Substitutions in a nanobody against a phage tail assembly protein

The target was a phage tail assembly protein from Pseudomonadota, possibly a single domain of it: MVAKITKPAGADEDKKDLPAWLKPGDGFVDVVLSRALDLSGSKTTVLRVREVTVDDQLTVEEMKGSEARKEISLFANLCEVSPADIAKLPLRDYARLQASLGVFTD

The starting nanobody, numbered sequentially along its chain like the target, was: QVQLQESGGGLVQAGGSLRLSCAGSGRISSGSLLAWFRQAPGKEREFVSSIGWGNGSTVYRDSVKGRFTIARDNAANAVYLQMNSLKPEDTAVYYCAALLLRRVRTYWGQGTQVTVSS

Predicted complex (target, then binder):
Amino acid sequence: MVAKITKPAGADEDKKDLPAWLKPGDGFVDVVLSRALDLSGSKTTVLRVREVTVDDQLTVEEMKGSEARKEISLFANLCEVSPADIAKLPLRDYARLQASLGVFTD
Amino acid sequence: QVQLQESGGGLVQAGGSLRLSCAGSGRISSGSLLAWFRQAPGKEREFVSSIGWGNGSTVYRDSVKGRFTIARDNAANAVYLQMNSLKPEDTAVYYCAALLLRRVRTYWGQGTQVTVSS
Repeated sequence: MVAKITKPAGADEDKKDLPAWLKPGDGFVDVVLSRALDLSGSKTTVLRVREVTVDDQLTVEEMKGSEARKEISLFANLCEVSPADIAKLPLRDYARLQASLGVFTD
Repeated sequence: QVQLQESGGGLVQAGGSLRLSCAGSGRISSGSLLAWFRQAPGKEREFVSSIGWGNGSTVYRDSVKGRFTIARDNAANAVYLQMNSLKPEDTAVYYCAALLLRRVRTYWGQGTQVTVSS
């Protein structure tokens, strides 16, 4: 017997309270930064966060280091930038990345 | 700390059905994926299905799509796998996993055996 299903993918039509700096798309979310930043020599105002998969988590979980450093590596992979680029984000912008994960799971 | 316990495995004839349950103890936070994996003897553990803990978004391995359905019940702290049209190649130990994305930490159950006889 199939257990209860409360919210299938794509059925949540009441996500009207996303902050303006989260812009969902098909398989990604664009995160608008609080200001333009120099990331790997590129002036960047938006980071595109690819939809996280189980494999993404397991891959970075195997790395050595703290949970915080693994989270930085996860974002680096999802945004296709270096871990150093993620690590130098203003805390406000890092928090925007953290919020973006909820788009894929909440 | 999250602990997971699978149940519902057993022996079933090909074409039959089973429903696996995964009971969680401990808080499963927002920003989490719940998943089922399986491992046949001598093979690597492989992904079967996942569900977003908050939004119910699902992913299936191609070979089980249309036959297996994952579901969660947040109030019961539980995840389920309905397995229909079972085939001998579905024979494996099935594991429940909770992936906490913000902690980059995966908690695993101990597994439940599913055996599909031809």

All structures and effects on binding described here were computed, and none was measured.

Candidate 1. V104F and T106M, both in the binder's CDR3, were predicted to diminish binding sharply relative to the starting design. V104 had rested against target V60, E61, K70 and E71, while T106 had hydrogen-bonded to target Q57 and E61 and touched L58. The candidate could not be placed reliably on the target. Phenylalanine may have been too bulky, or the loss of the threonine hydroxyl too costly.

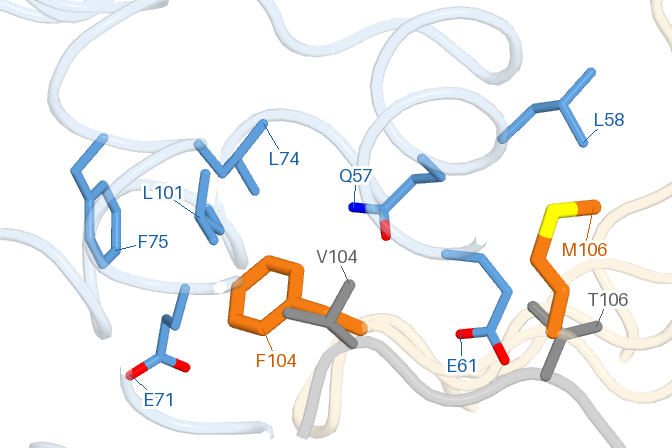
V104F and T106M near target Q57, E61, E71 and L74, with old side chains in gray, new ones in orange and target residues in blue. Only one of the repeated predictions is pictured each time, with dashes for its possible hydrogen bonds; the description keeps to bonds found in a majority of the models.

Candidate 2. S50P in CDR2 and R102V in CDR3 were computed to be highly unfavorable. Binder S50 had only grazed target V54, but R102 had formed a salt bridge with target E71 and leaned on Q98. No dependable binding mode emerged. Valine cannot form that bridge, and proline may have disturbed the strand at the start of CDR2.

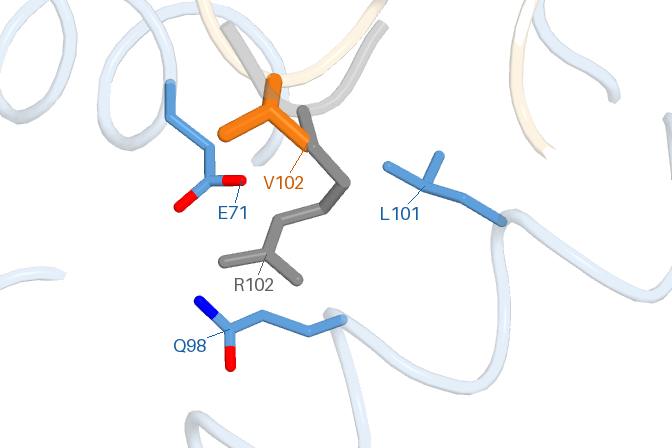
R102V, overlaid on the earlier design's pose, with target E71, Q98 and L101.

Candidate 3. The CDR3 pair L99Y and L100N was predicted to be strongly deleterious. Binder L99 had nestled against target V54 and Q57, whereas L100 had hardly reached Q57. The modelled complex was too uncertain to read, though a large ring with a polar tip plausibly fitted poorly beside the nonpolar V54.

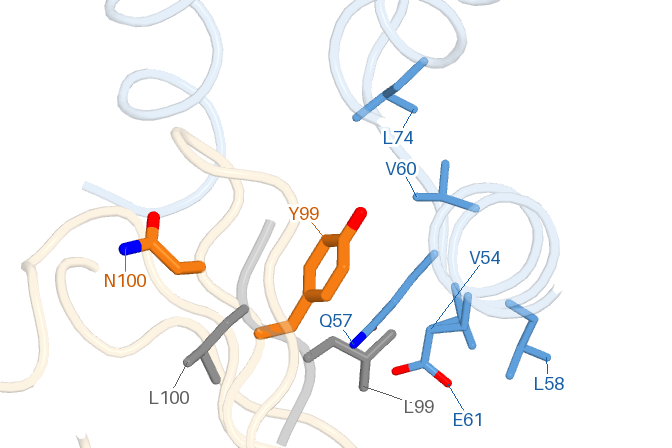
L99Y and L100N near target V54, Q57 and L58.

Candidate 4. G31H in CDR1 and R103E in CDR3 were predicted to boost binding, and this candidate became the running best. Binder G31 had offered only a backbone hydrogen bond to target D106. Histidine kept it, added hydrogen bonds to D106 and the backbone of target Q98, and lay against target L101 and G102. Binder position 103 gave up its salt bridge with target E67, and the pose shifted. The histidine's contacts probably outweighed that loss, although neither substitution was tried alone.

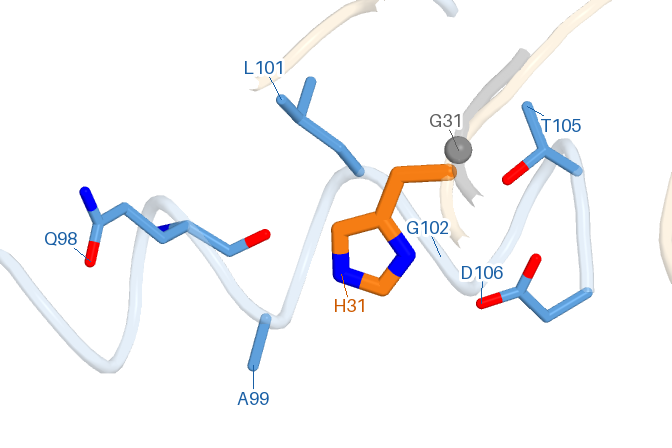
G31H among target Q98, L101, G102 and D106.

Candidate 5. G52T in CDR2 with L99S in CDR3 was computed to be much less favorable than the running best, and its position on the target was left unresolved. Binder G52 had sat at the fringe of target T105, and L99 had by now been covering target V54, Q57 and L58. Small, polar serine presumably left that patch exposed, while threonine may have crowded the space that glycine had left open.

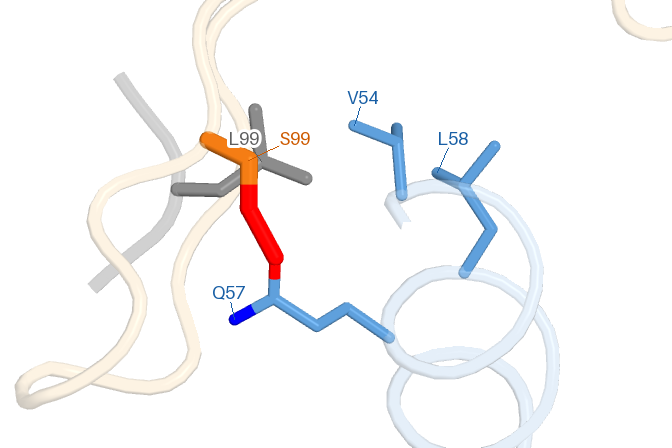
L99S beside target V54, Q57 and L58.

Candidate 6. L100D and L101R in CDR3 were predicted to diminish binding greatly. Binder L100 had been peripheral, but binder L101 had fitted against V52, Q57 and the target's own L101. No trustworthy pose was found. Bringing a charge into these largely nonpolar surroundings was a likely cost, since charged groups shed their water reluctantly.

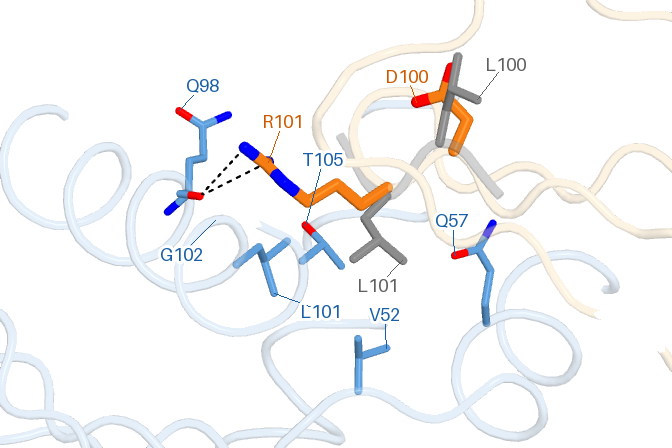
L100D and L101R near target V52, Q57 and L101.

Candidate 7. For E103K and T106Q in CDR3, the predicted effect was severely deleterious. Binder E103 had just brushed target E67, and T106 had held target Q57, L58 and E61. Lysine restored a positive charge at position 103, yet the candidate found no convincing fit. Glutamine can form hydrogen bonds, but it may have been too long to reproduce those of threonine.

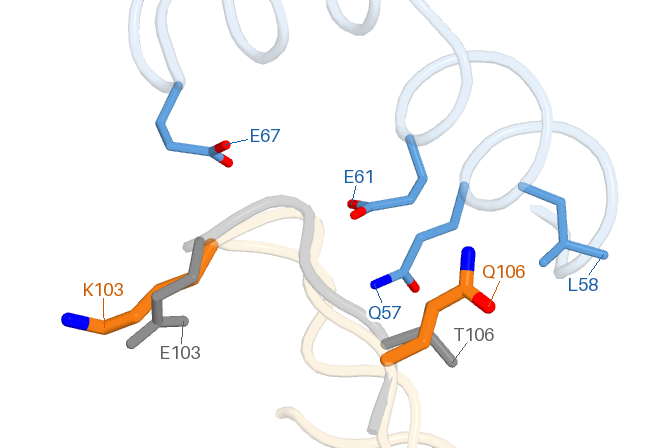
E103K and T106Q near target Q57, L58, E61 and E67.

Candidate 8. S50R and N55T in CDR2 were computed to be unfavorable. Binder R50 gained a salt bridge with target E51 and closer contact with V54. T55 preserved the asparagine's hydrogen bonds to the backbone of target F104 and T105, along with its contact with T105 and D106. Elsewhere, binder L99 lost touch with target L58. These changes did not clearly explain the decline, but they showed that an added salt bridge need not improve a design.

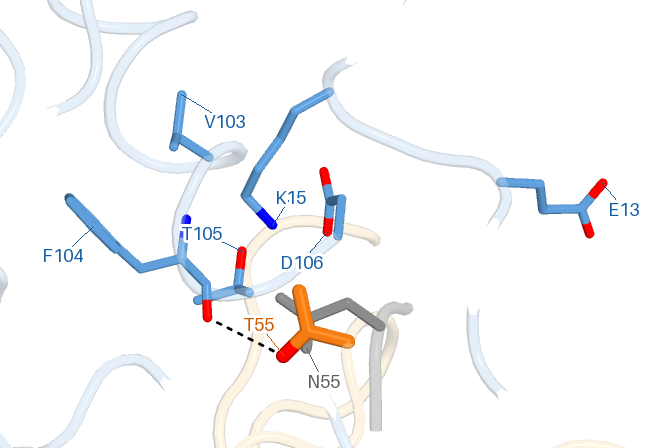
N55T near target F104, T105 and D106.

Candidate 9. The CDR1 substitutions S29P and L33M were predicted to be beneficial, and both passed into the new running best. Binder position 29 made no lasting contact with the target as either serine or proline. M33 stayed against target V54 but lost the leucine's contact with T105. The contacts therefore did not account for the gain. Proline may have stiffened the loop, or flexible methionine may have settled more comfortably against V54.

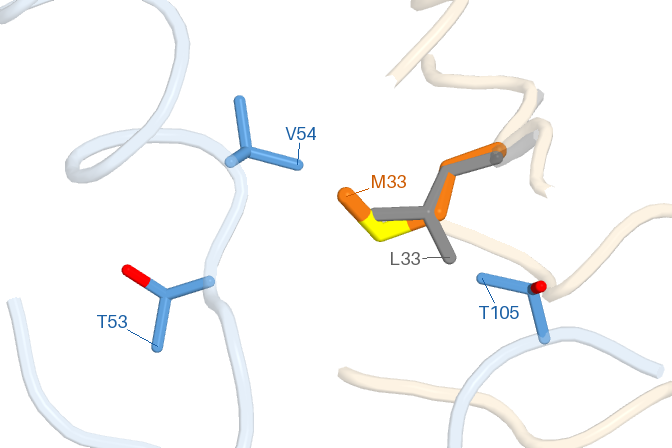
L33M near target T53, V54 and T105.

Candidate 10. G56S in CDR2 and L99R in CDR3 were predicted to be very deleterious. Binder G56 had only skimmed target T6 and P8, while L99 had lain over target V54, Q57 and L58. The candidate's placement was unreliable. A long, charged arginine seemed a poor match for that mostly nonpolar patch, although losing a flexible glycine could also have mattered.

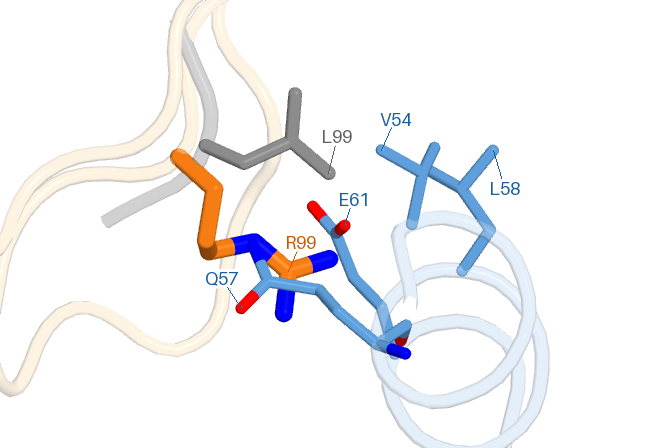
L99R, overlaid on the earlier design's pose, with target V54, Q57, L58 and E61.

Candidate 11. S32T in CDR1 and L100Y in CDR3 were predicted to be neutral, and the running best was retained. Binder T32 remained as marginal to target T105 as serine had been. Y100 hydrogen-bonded to target Q57 through its backbone, where leucine had made only slight contact. That so large a ring was tolerated suggested that side chain 100 had room around it and did little at the interface.

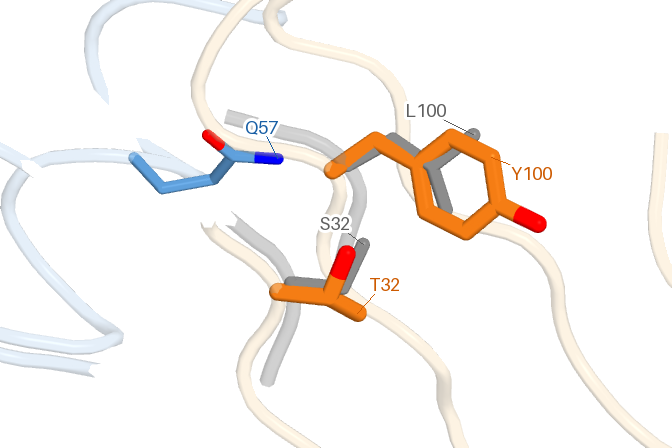
S32T and L100Y, with target Q57.

Candidate 12. L99V and L100V in CDR3 were computed to be favorable, giving a new running best. Binder V99 kept contact with target V54 and Q57 but no longer reached L58, and V100 stayed at the edge of Q57. Binder R102 also lost its salt bridge with target E71 and its contact with Q98, and V104 drew away from target V60. With contacts only lost, the explanation was unclear. Valine favors an extended backbone and may have helped to shape the loop.

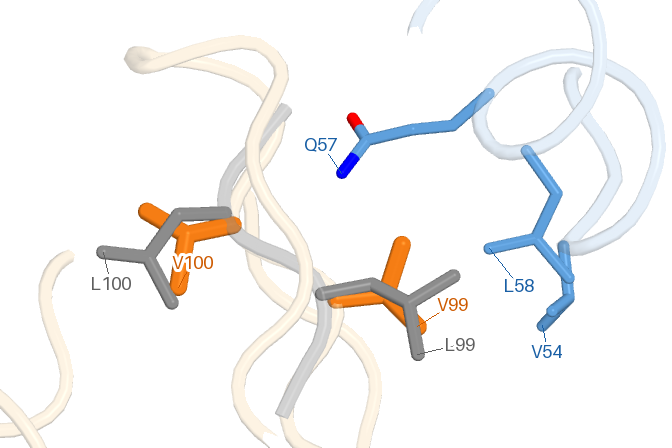
L99V and L100V near target V54, Q57 and L58.

Candidate 13. V99Y and R105N in CDR3 were predicted to diminish binding steeply, leaving no credible model of the complex. Binder V99 had sat against target V54 and Q57, and R105 had hydrogen-bonded to Q57 through its backbone. Since asparagine could in principle make the same bond, the bulk of tyrosine was the likelier problem, as in candidate 3.

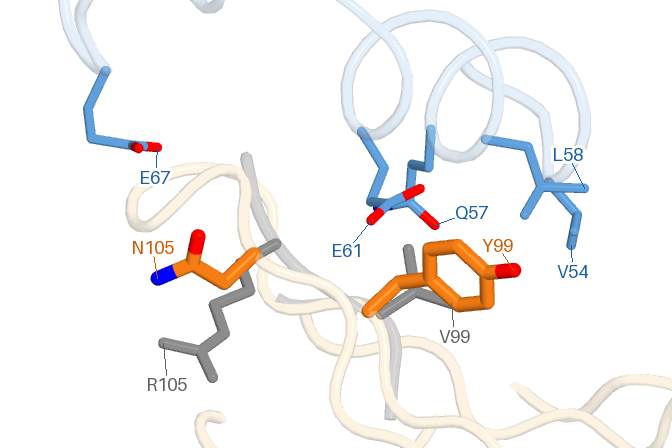
V99Y and R105N near target V54, Q57, L58 and E61.

Candidate 14. G54R in CDR2 and R102D in CDR3 were computed to be markedly unfavorable. Binder R54 lay against target D106 but lacked the glycine's backbone-to-backbone hydrogen bond with T105. Binder H31 also lost its hydrogen bonds to D106, and a new bond from the V100 backbone to target Q57 did not compensate. D102 remained just within reach of target E71, now with a like charge. Disrupted bonding to the target's C-terminus probably contributed, perhaps alongside charge repulsion.

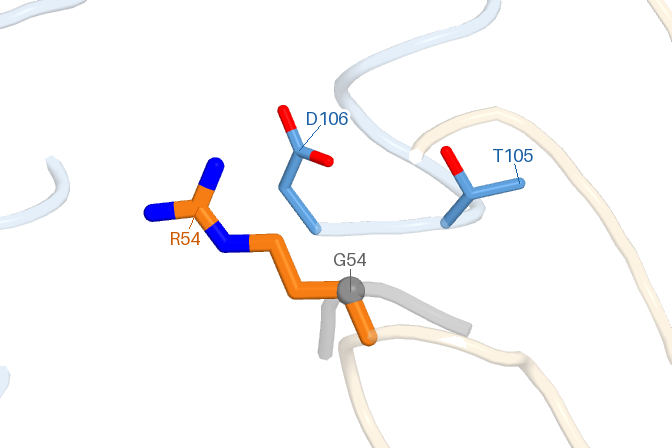
G54R beside target T105 and D106.

Candidate 15. S32W in CDR1 together with T106S in CDR3 was predicted to be highly deleterious. Binder S32 had scarcely met target T105, whereas T106 had engaged target Q57, L58 and E61. No pose could be assigned with confidence. Serine keeps the hydroxyl but lacks the methyl group that may have met L58, and tryptophan may simply have been too large for position 32.

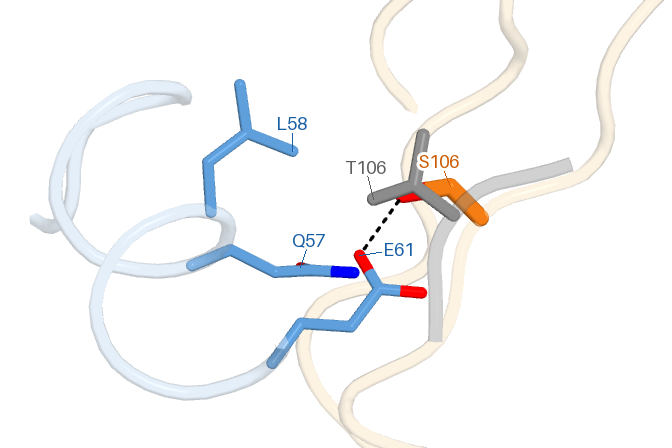
T106S beside target Q57, L58 and E61.

Candidate 16. S30R and M33L in CDR1 were predicted to diminish binding. Binder R30 turned a glancing contact with target D106 into a salt bridge, and L33 regained target T105 while keeping V54. The added contacts did not explain the outcome. Together with candidate 9, it was consistent with a preference for methionine at position 33, but each comparison included another substitution.

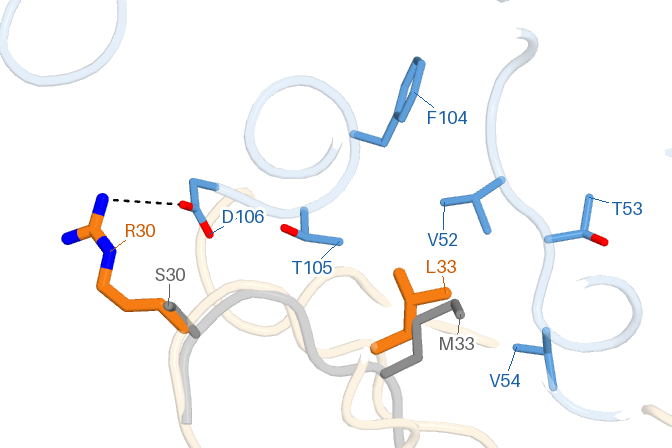
S30R and M33L near target V54, T105 and D106.

Candidate 17. L101K and R102Y in CDR3 were computed to be deeply unfavorable, and the binding mode became uncertain. Binder L101 had been lodged against target V52, Q57 and L101, while R102 had retained only faint contact with target E67 and E71. As in candidate 6, placing a charge at position 101 was a plausible cause, though tyrosine could have shared responsibility.

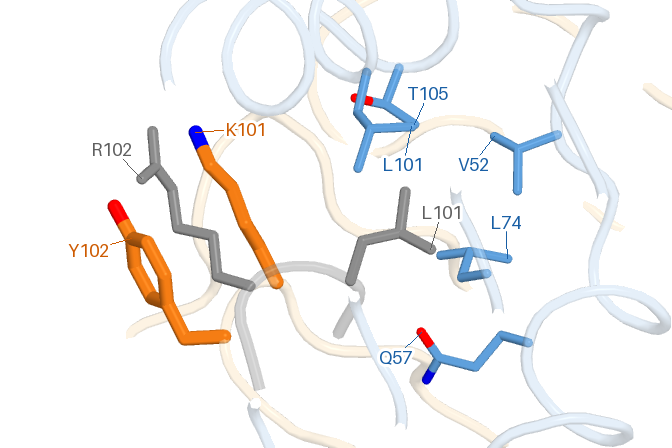
L101K and R102Y near target V52, Q57, L74 and L101.

Candidate 18. H31F in CDR1 and L101Q in CDR3 were predicted to be strongly deleterious. Binder H31 had rested on target L101 and G102 and hydrogen-bonded to D106 and, by this stage, the G102 backbone. Binder L101 had covered target V52, Q57 and L101. The candidate could not be positioned with any certainty. Phenylalanine keeps a ring but lacks histidine's hydrogen-bonding nitrogens, and glutamine makes a nonpolar contact polar, so both may have hurt.

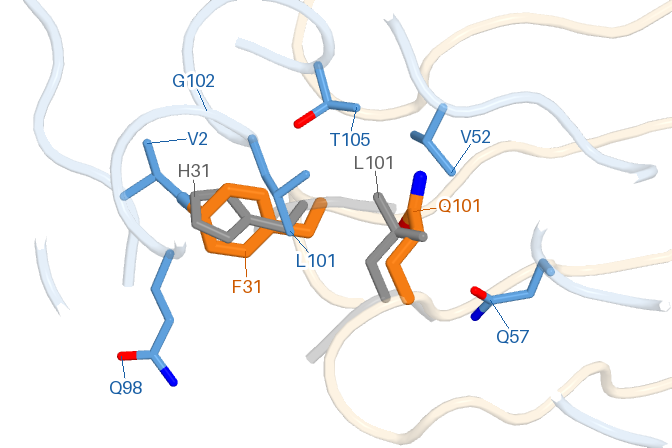
H31F and L101Q near target V52, Q57, L101 and G102.

The best design overall was candidate 12, which carried S29P, G31H, L33M, L99V, L100V and R103E. It had a confidently modelled interface and was predicted to bind far better than the starting design. Its sequence was: QVQLQESGGGLVQAGGSLRLSCAGSGRIPSHSMLAWFRQAPGKEREFVSSIGWGNGSTVYRDSVKGRFTIARDNAANAVYLQMNSLKPEDTAVYYCAAVVLREVRTYWGQGTQVTVSS

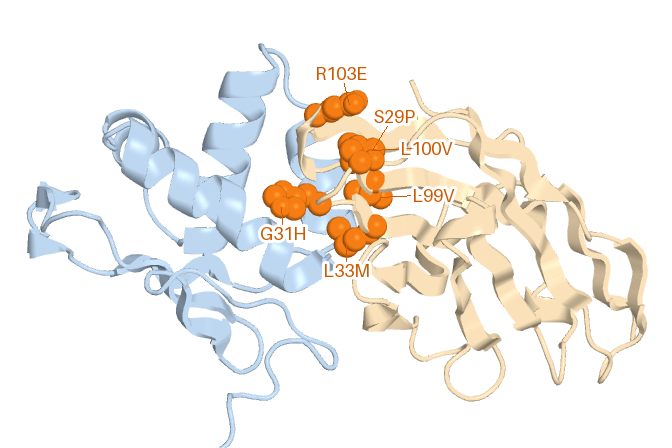
The final complex, with the target in pale blue, the binder in pale orange and the side chains that differ from the start as orange spheres.

The predictions favored a binder that covered the target's nonpolar patch and hydrogen-bonded around it. Binder M33, V99 and the framework residues F37 and F47 gathered around target V54, with F37 also reaching L58, while binder L101 covered target V52, Q57 and L101. Position 99 did best with valine or leucine, and position 101 with leucine. Along the target helix bearing Q57 and E61, the binder relied on its R105 backbone and on threonine at 106, with a compact V104 against target K70 and E71. At the target's C-terminus, the favored arrangement was a hydrogen-bonding histidine at binder position 31, glycine at 54 and a small polar residue such as asparagine at 55.

Because substitutions always came in pairs, these preferences remained inferences. The predictions argued against aromatic, polar or charged residues at binder position 99, polar or charged ones at 101, and replacing T106. Every candidate that replaced R102 also fared poorly, even after its salt bridge had gone. Adding arginine at 30 or 50 produced salt bridges without a predicted gain, so the predictions favored well-fitted nonpolar side chains and intact hydrogen bonds over extra charge pairs.